Scientist: The target is an MmcQ/YjbR family DNA-binding protein from Phyllobacteriaceae.

Target sequence: MMTEEDFRALALSMPQTVEDSHFDVADFRVGGHIFATFRTQDGRAVVKLSPEEQILFREQAEALFTPVPGSWGEKGWTMIALEKIEPDLLRQAMHLAWRSVAPRALL

Starting nanobody, numbered sequentially along the chain: QVQLQESGGGLVQPGGSLRLSCAASGFTIDGDTLRWYRQAPGEEREFVAFISWDGGTTNYADSVKGRFTISRDNGKNTLYLQMNSLKPEDTAVYFCVAVDILGRASWGQGTQVTVSS

Predicted complex (target, then binder):
């Protein structure tokens, strides 16, 4: 079982990641682009996957990865079941999300 | 254009009821959390109620708990606030707010609720 603090620590462990927040939503950015969010009011963790990555993670563990409703989910934004996910799997998803928006110089 | 439009406000006697509606246009609300805030003259906006994107979680300010009910109809792209047992201290302009997964907020223009004997 992973907590909000575990999710936050993992996101901030990605190179040059900064945190901001608006309302009850924390966002995690690199190069000015958001790759992960956490909403404290309902405990919602979200990462920015590609649509293809979203499919692959759901094939592996459908109960852990739920597309955000509507066009957000169609673009690959994916809700994570923190209470059930194993740390290594979350790390894989988070790293892919970070890479999807990271400046080339960091890759 | 992204817009939220409140309606259903008005004048009501203490103990009465009103139902506020908030219709969204230019975007769909089904991925957003939705909230009601209110602002009395000379005061700061205060939180009233919250509902999660699927309706599974709701929260209320202590001052309205048990009297107000927030709900959503994603098919109609609309948020509601049922206000029962209204008191003079509920007098305010009521605003709906949609907050997306990135924390960006869309605010309505407000609807006046006046509770007066």
């Amino acid at each position: 079982m992973m907590t909000e603090e575990d999710f936050r620590a993992l996101a901030l462990s990605m190179p040059q990641t900064v945190e901001d927040s608006h309302f009850d939503v924390a966002d995690f950015r690199v190069g000015g682009h958001i790759f992960a969010t956490f909403r404290t009011q309902d405990g919602r963790a979200v990462v920015k996957l590609s649509p293809e990555e979203q499919i692959l993670f759901r094939e592996q563990a459908e109960a852990l990865f739920t597309p955000v409703p509507g066009s957000w989910g169609e673009k690959g934004w994916t809700m994570i079941a923190l209470e059930k996910i194993e740390p290594d799997l979350l790390r894989q998803a988070m790293h892919l999300a970070w890479r999807s928006v990271a400046p080339r110089a960091l890759l | 254009q992204v817009q939220l439009q409140e309606s259903g406000g008005g004048l009501v006697q203490p103990g009465g009821s009103l139902r506020l509606s908030c219709a969204a246009s230019g975007f769909t609300i089904d991925g957003d959390t939705l909230r009601w805030y209110r602002q009395a003259p000379g005061e700061e906006r205060e939180f009233v109620a919250f509902i999660s994107w699927d309706g599974g979680t709701t929260n209320y300010a202590d001052s309205v708990k048990g009297r107000f009910t927030i709900s959503r109809d994603n098919g109609k792209n609309t948020l509601y606030l049922q206000m029962n047992s209204l008191k003079p201290e509920d007098t305010a302009v009521y605003f709906c707010v949609a907050v997306d997964i990135l924390g960006r907020a869309s605010w309505g223009q407000g609807t006046q609720v006046t509770v007066s004997s």

Colleague: All structures and changes in binding here are computed predictions, with no measurement to confirm them.

Scientist: The first step is G31A/V99T in the binder. What does it do?

Colleague: G31 in CDR1 only grazes the target's R39 and P69, while V99 in CDR3 rests against its F23. With both substitutions the modelled interface improves greatly, and they are carried forward. A31 lies against P69 and makes a backbone hydrogen bond to target R44. T99 keeps F23 and hydrogen-bonds to R39, as binder T33 now does too, although binder I101 loses its backbone bond to target T37. Threonine offers valine's shape with a hydroxyl, which plausibly suits a spot between an aromatic ring and an arginine, but either substitution could drive the gain.

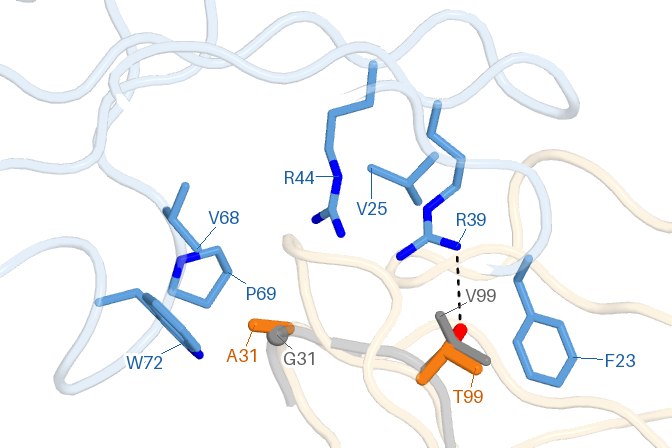
G31A/V99T near target F23, R39, R44 and P69, with old side chains in gray, new ones in orange and target residues in blue. These views use one predicted model apiece and draw its polar contacts as dashes; the text counts only contacts that most of the models share.

Scientist: What about W53Y/T99V on that design?

Colleague: W53 in CDR2 lies across target R44, P69 and M79, and T99 touches F23 and R39. The variant ranks about level, so the best design so far stays. Y53 reaches the same partners, suggesting that either ring can serve. V99 gives up the R39 hydrogen bond, and the bonds from binder A31 to R44 and binder R35 to Q41 also go. The contacts don't explain why these losses cost so little.

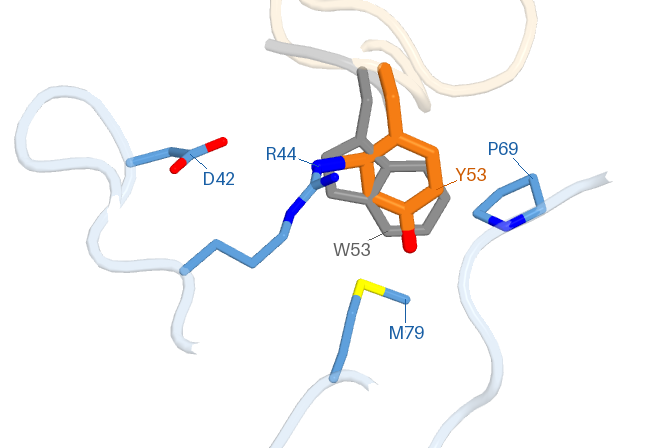
W53Y beside target D42, R44, P69 and M79.

Scientist: And A31M/D100I?

Colleague: A31 contacts target R44 and P69, while D100 leans on target W72 and bonds to R39 through its backbone. The pair ranks far lower and is dropped. No reliable binding position emerges, so new contacts are unknown. Methionine may be too long for alanine's space, or branched isoleucine may distort CDR3.

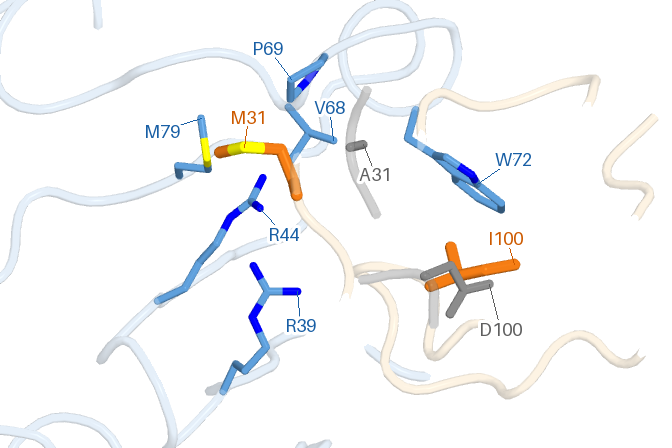
A31M/D100I among target R39, R44, P69 and W72.

Scientist: How does F50D/W53Y fare?

Colleague: F50 in CDR2 sits against target Q41, and W53 covers R44, P69 and M79. This step is predicted to improve binding greatly and becomes the best design so far. D50 stays against Q41 and adds a hydrogen bond to it, while Y53 keeps tryptophan's partners. Binder T33 and T57 also meet Q41, T57 with a backbone hydrogen bond, though binder R35 loses its bond there. A carboxylate can accept a hydrogen bond from glutamine's amide, so D50 is a plausible contributor, but it is not tested alone.

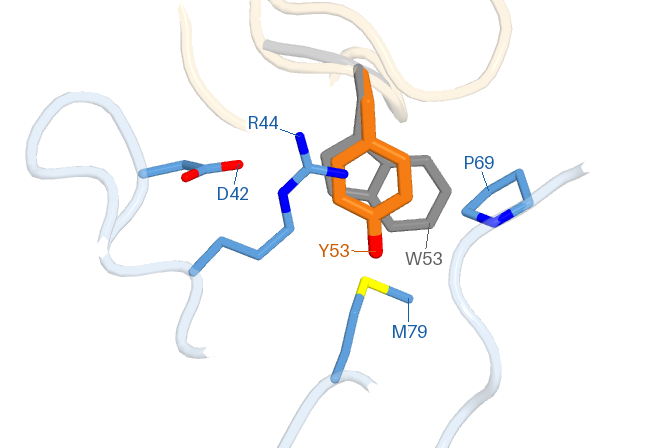
W53Y with target R44, P69 and M79 around it.

Scientist: So we now carry A31, D50, Y53 and T99. What happens with A31G/T99V?

Colleague: A31 touches target P69 and R44. T99 touches F23 and bonds to R39 through both side chain and backbone. Reverting them makes the modelled interface deteriorate sharply. G31 keeps the backbone bond to R44 but loses P69, and V99 keeps only F23. Binder I101 regains its bond to target T37, evidently without compensating. Since valine was tolerated earlier alongside W53Y, the cost may lie in losing alanine's methyl group, or in this particular combination.

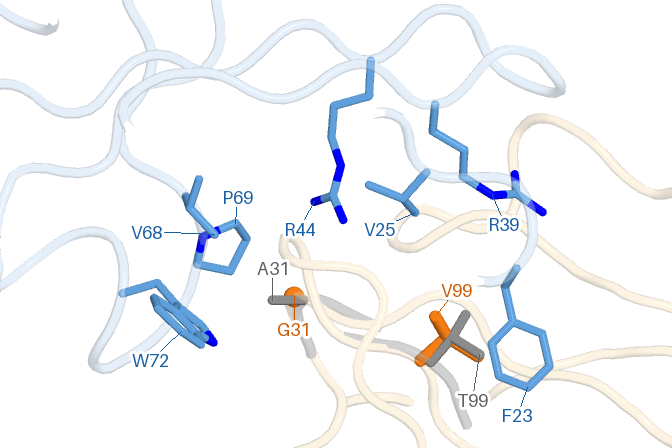
A31G/T99V near target F23, R39, R44 and P69.

Scientist: What does A31G/Y53V give?

Colleague: Both old residues contact target R44 and P69, and Y53 also reaches M79. The result ranks far lower, with no dependable placement on the target. Shrinking both side chains probably removes too much of the surface that covers the proline.

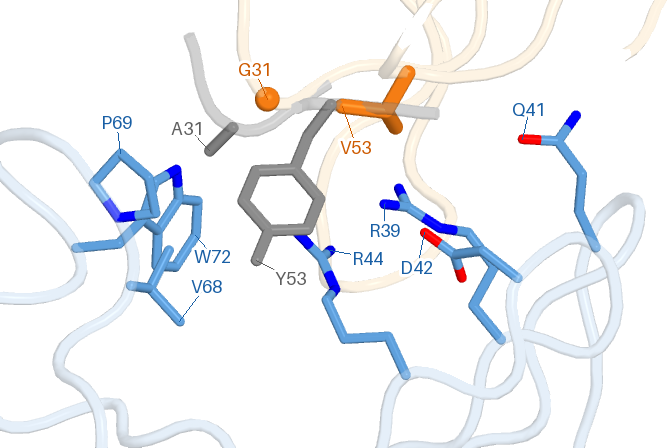
A31G/Y53V beside target D42, R44 and P69.

Scientist: Suppose the substitutions are T57Q/I101Y.

Colleague: T57 contacts target Q41 and D42, with a backbone bond to Q41. I101 nestles against target V68, W72 and W77. Changing both is predicted to impair binding severely. Q57 merely brushes D42, and Y101 keeps V68 and W72 but trades W77 for R44 and P69. Binder D30 loses P69, and binder T33 no longer fits against R39 and Q41. The larger ring may crowd CDR1, while the lost hold on Q41 could matter as well.

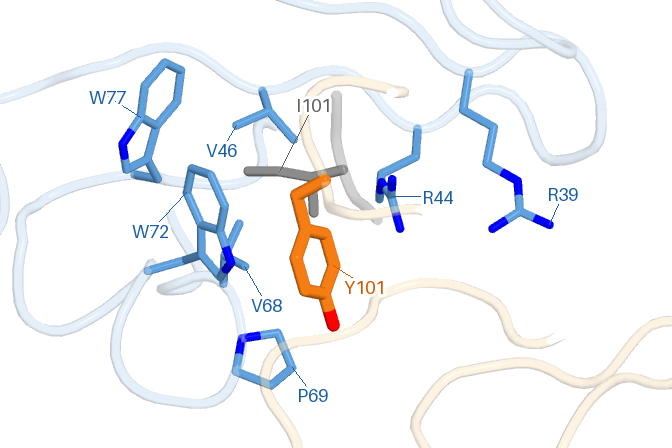
I101Y among target R44, V68, P69, W72 and W77.

Scientist: What comes of D30N/T57D?

Colleague: D30 rests on target P69, and T57 lies along Q41 and D42. Here the modelled interface deteriorates badly. N30 still touches P69, but D57 loses Q41 and puts a negative charge next to target D42. Binder N59 gains contact with Q41, yet T33 and D50 sit less snugly on it, and T99 loses its backbone bond to R39. Repulsion between the aspartates is a likely cause, though N30 cannot be excluded.

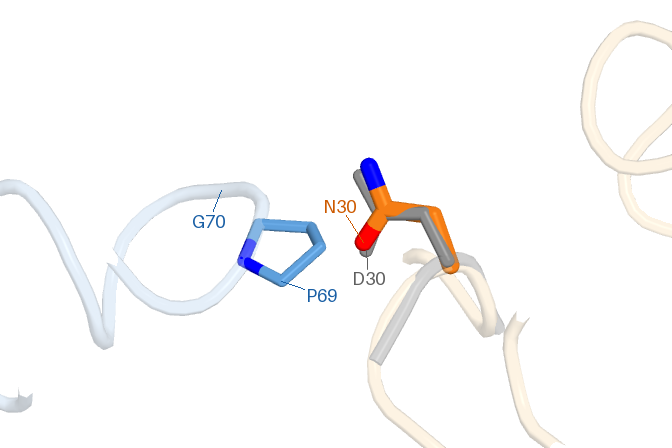
D30N next to target P69 and G70.

Scientist: And if the step is A31G/Y53W?

Colleague: A31 and Y53 share target R44 and P69, with M79 also under the tyrosine. This variant ranks lower, though less dramatically than the other A31G pairs. W53 retains all of tyrosine's partners, and G31 retains the R44 bond while losing P69. That fits a useful role for alanine's methyl group, through packing or a stiffer loop, without ruling out a preference for tyrosine.

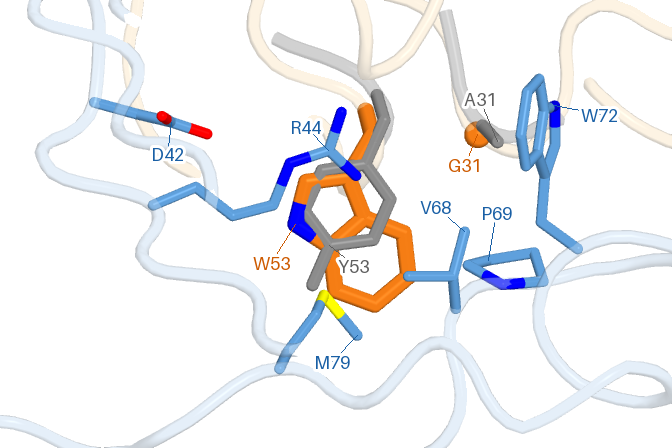
A31G/Y53W with target R44, V68, P69 and M79.

Scientist: How about S52T/D100Q?

Colleague: S52 touches target D42, and D100 contacts W72 and R39. A large impairment of binding is predicted, and the binder's position is too uncertain to read contacts from. Both substitutions add bulk, so tight space is one possible explanation, as is the loss of aspartate's charge near R39.

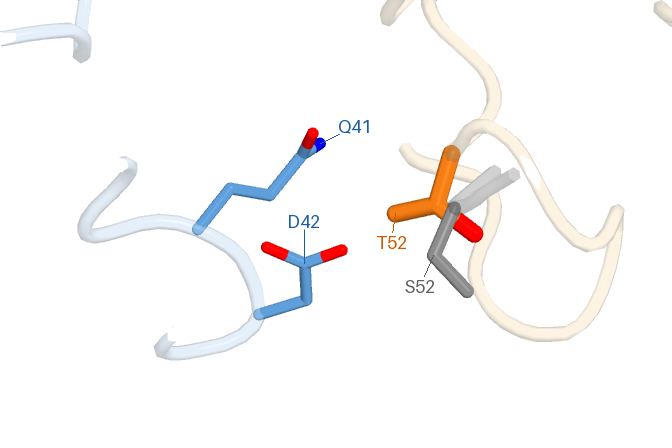
S52T beside target Q41 and D42.

Scientist: What is the effect of T57S/G103Y?

Colleague: T57 meets target Q41 and D42, while G103 in CDR3 lightly skims H22, F23, V25 and R39. The design ranks much lower and has no well-defined bound arrangement. A tyrosine may not fit where glycine passes so near the target, and serine lacks threonine's methyl group, but their effects can't be separated.

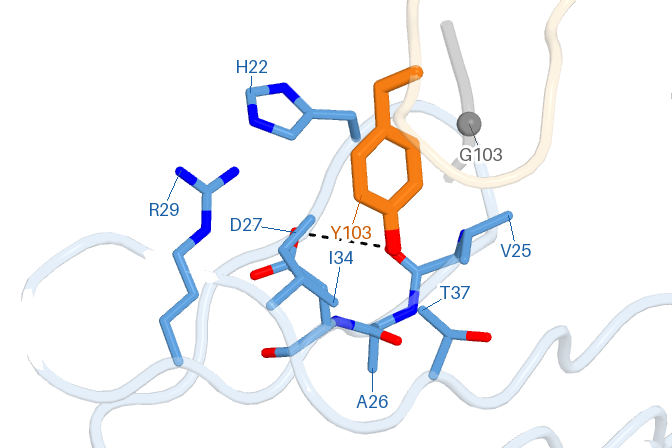
G103Y near target H22, V25, I34 and T37.

Scientist: And S52D/G103S?

Colleague: S52 sits against target D42, and G103 has only those faint contacts around F23. This pair is also predicted to impair binding heavily, leaving no trustworthy model of the complex. D52 would bring another acid toward D42, which may repel it. Serine might also disfavor a backbone shape that glycine allows.

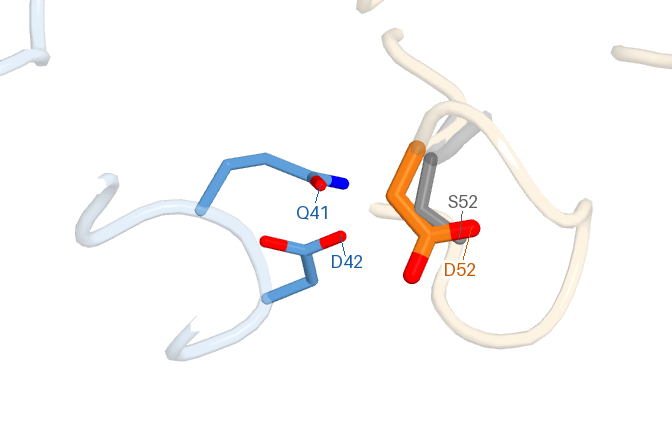
S52D beside target Q41 and D42, with the variant overlaid on the earlier design's pose.

Scientist: Where does D50L/T99I lead?

Colleague: D50 hydrogen-bonds to target Q41, and T99 bonds to R39 while touching F23. The modelled interface deteriorates greatly. L50 and I99 still touch Q41 and F23 respectively, but those hydrogen bonds vanish and the binder shifts. Its D30 and A31 leave P69, and A31 releases R44. Instead, binder D30 bonds to target S71 and W72, and binder D32 forms a salt bridge with R39. The polar pair may help fix the binder's orientation, and the new bonds apparently don't make up for the old ones.

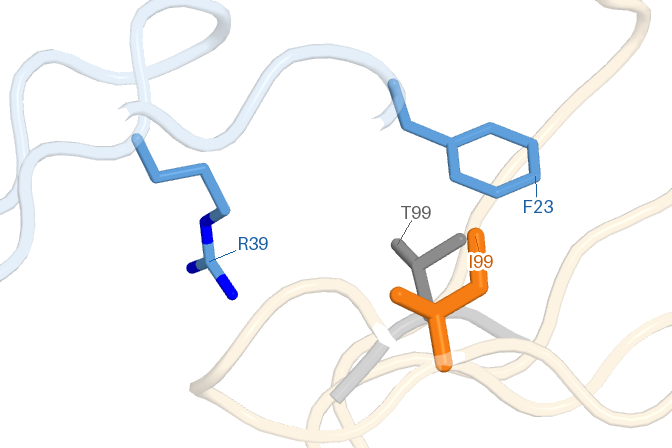
T99I with target F23 and R39.

Scientist: What about R35K/D100R?

Colleague: Binder R35 lies on target F23 and forms a salt bridge with D24, despite being near the positive R39. D100 contacts R39 and W72. The variant ranks far below the best design so far, and its placement is unresolved. An arginine at 100 could repel target R39, while lysine lacks the flat guanidinium group that may help R35 engage both F23 and D24.

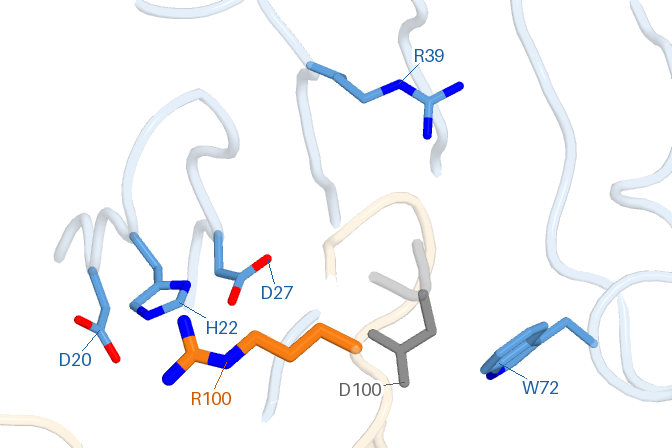
D100R among target H22, D27, R39 and W72.

Scientist: How does Y53R/G103T turn out?

Colleague: Y53 spans target R44, P69 and M79, and G103 scarcely reaches the surface around F23. Together the substitutions are predicted to impair binding greatly. R53 keeps only P69, while T103 presses against target H22, F23 and V25. The binder moves, its CDR1 again exchanging P69 and R44 for bonds to S71 and R39. Arginine may be unwelcome beside target R44, and threonine's bulk may push the binder aside, so added contact need not be a gain.

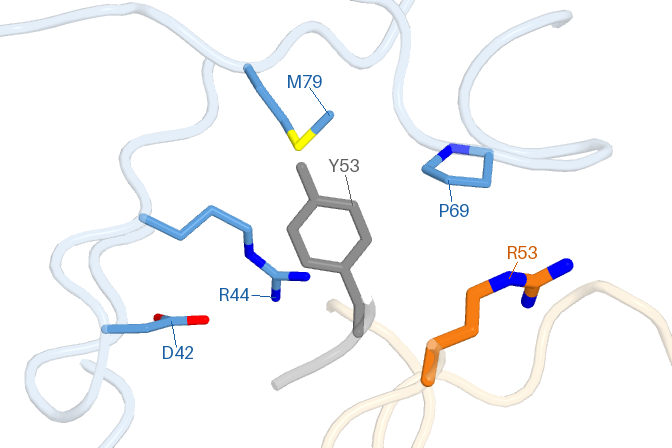
Y53R near target D42, R44, P69 and M79.

Scientist: And D30T/I101A?

Colleague: D30 touches target P69, and I101 fits against V68, W72 and W77. This one ranks far lower, without a credible docked structure. Alanine is probably too short to fill that hydrophobic patch, although the change at 30 may contribute.

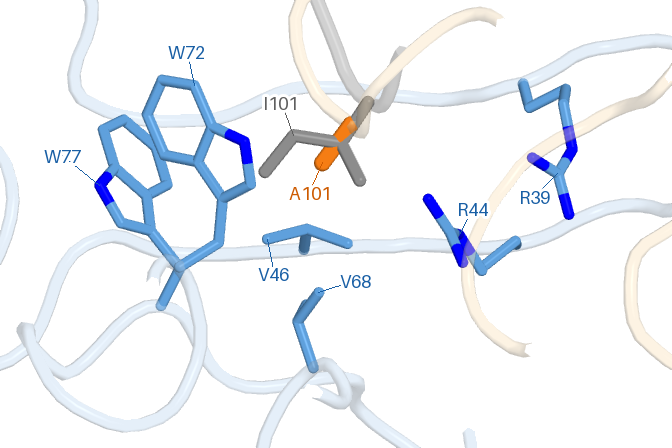
I101A among target V46, V68, W72 and W77.

Scientist: Which design is best overall?

Colleague: The one carrying G31A/F50D/W53Y/V99T. It ranks far higher than the start, and its interface is predicted with confidence.

Its sequence: QVQLQESGGGLVQPGGSLRLSCAASGFTIDADTLRWYRQAPGEEREFVADISYDGGTTNYADSVKGRFTISRDNGKNTLYLQMNSLKPEDTAVYFCVATDILGRASWGQGTQVTVSS

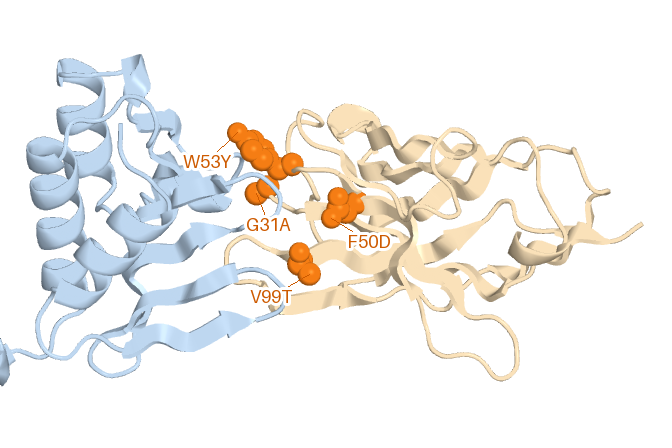
The whole final complex, with the target in pale blue, the binder in pale orange and the side chains of G31A/F50D/W53Y/V99T as orange spheres.

Scientist: So what does this target want from a binder?

Colleague: The substitutions all come in pairs, so preferences at single positions are inferences. The predictions favor hydrophobic side chains at binder 101 and 102 against target W72 and W77, with a small alanine at 31 and an aromatic ring at 53 covering target P69 and R44. Target F23 is surrounded by binder R35, T99, A105 and W107, and R35 also pairs with target D24.

Around target R39 and Q41, they favor compact hydrogen-bonding residues: threonines at binder 33, 57 and 99, and aspartates at 50 and 100. They argue against acids at 52 or 57 near target D42, arginines at 53 or 100 near the target's own arginines, and making 50 and 99 both hydrophobic. Size appears to matter too, so the favored choice is to keep 31 and 52 small, 101 isoleucine-sized and 103 a glycine.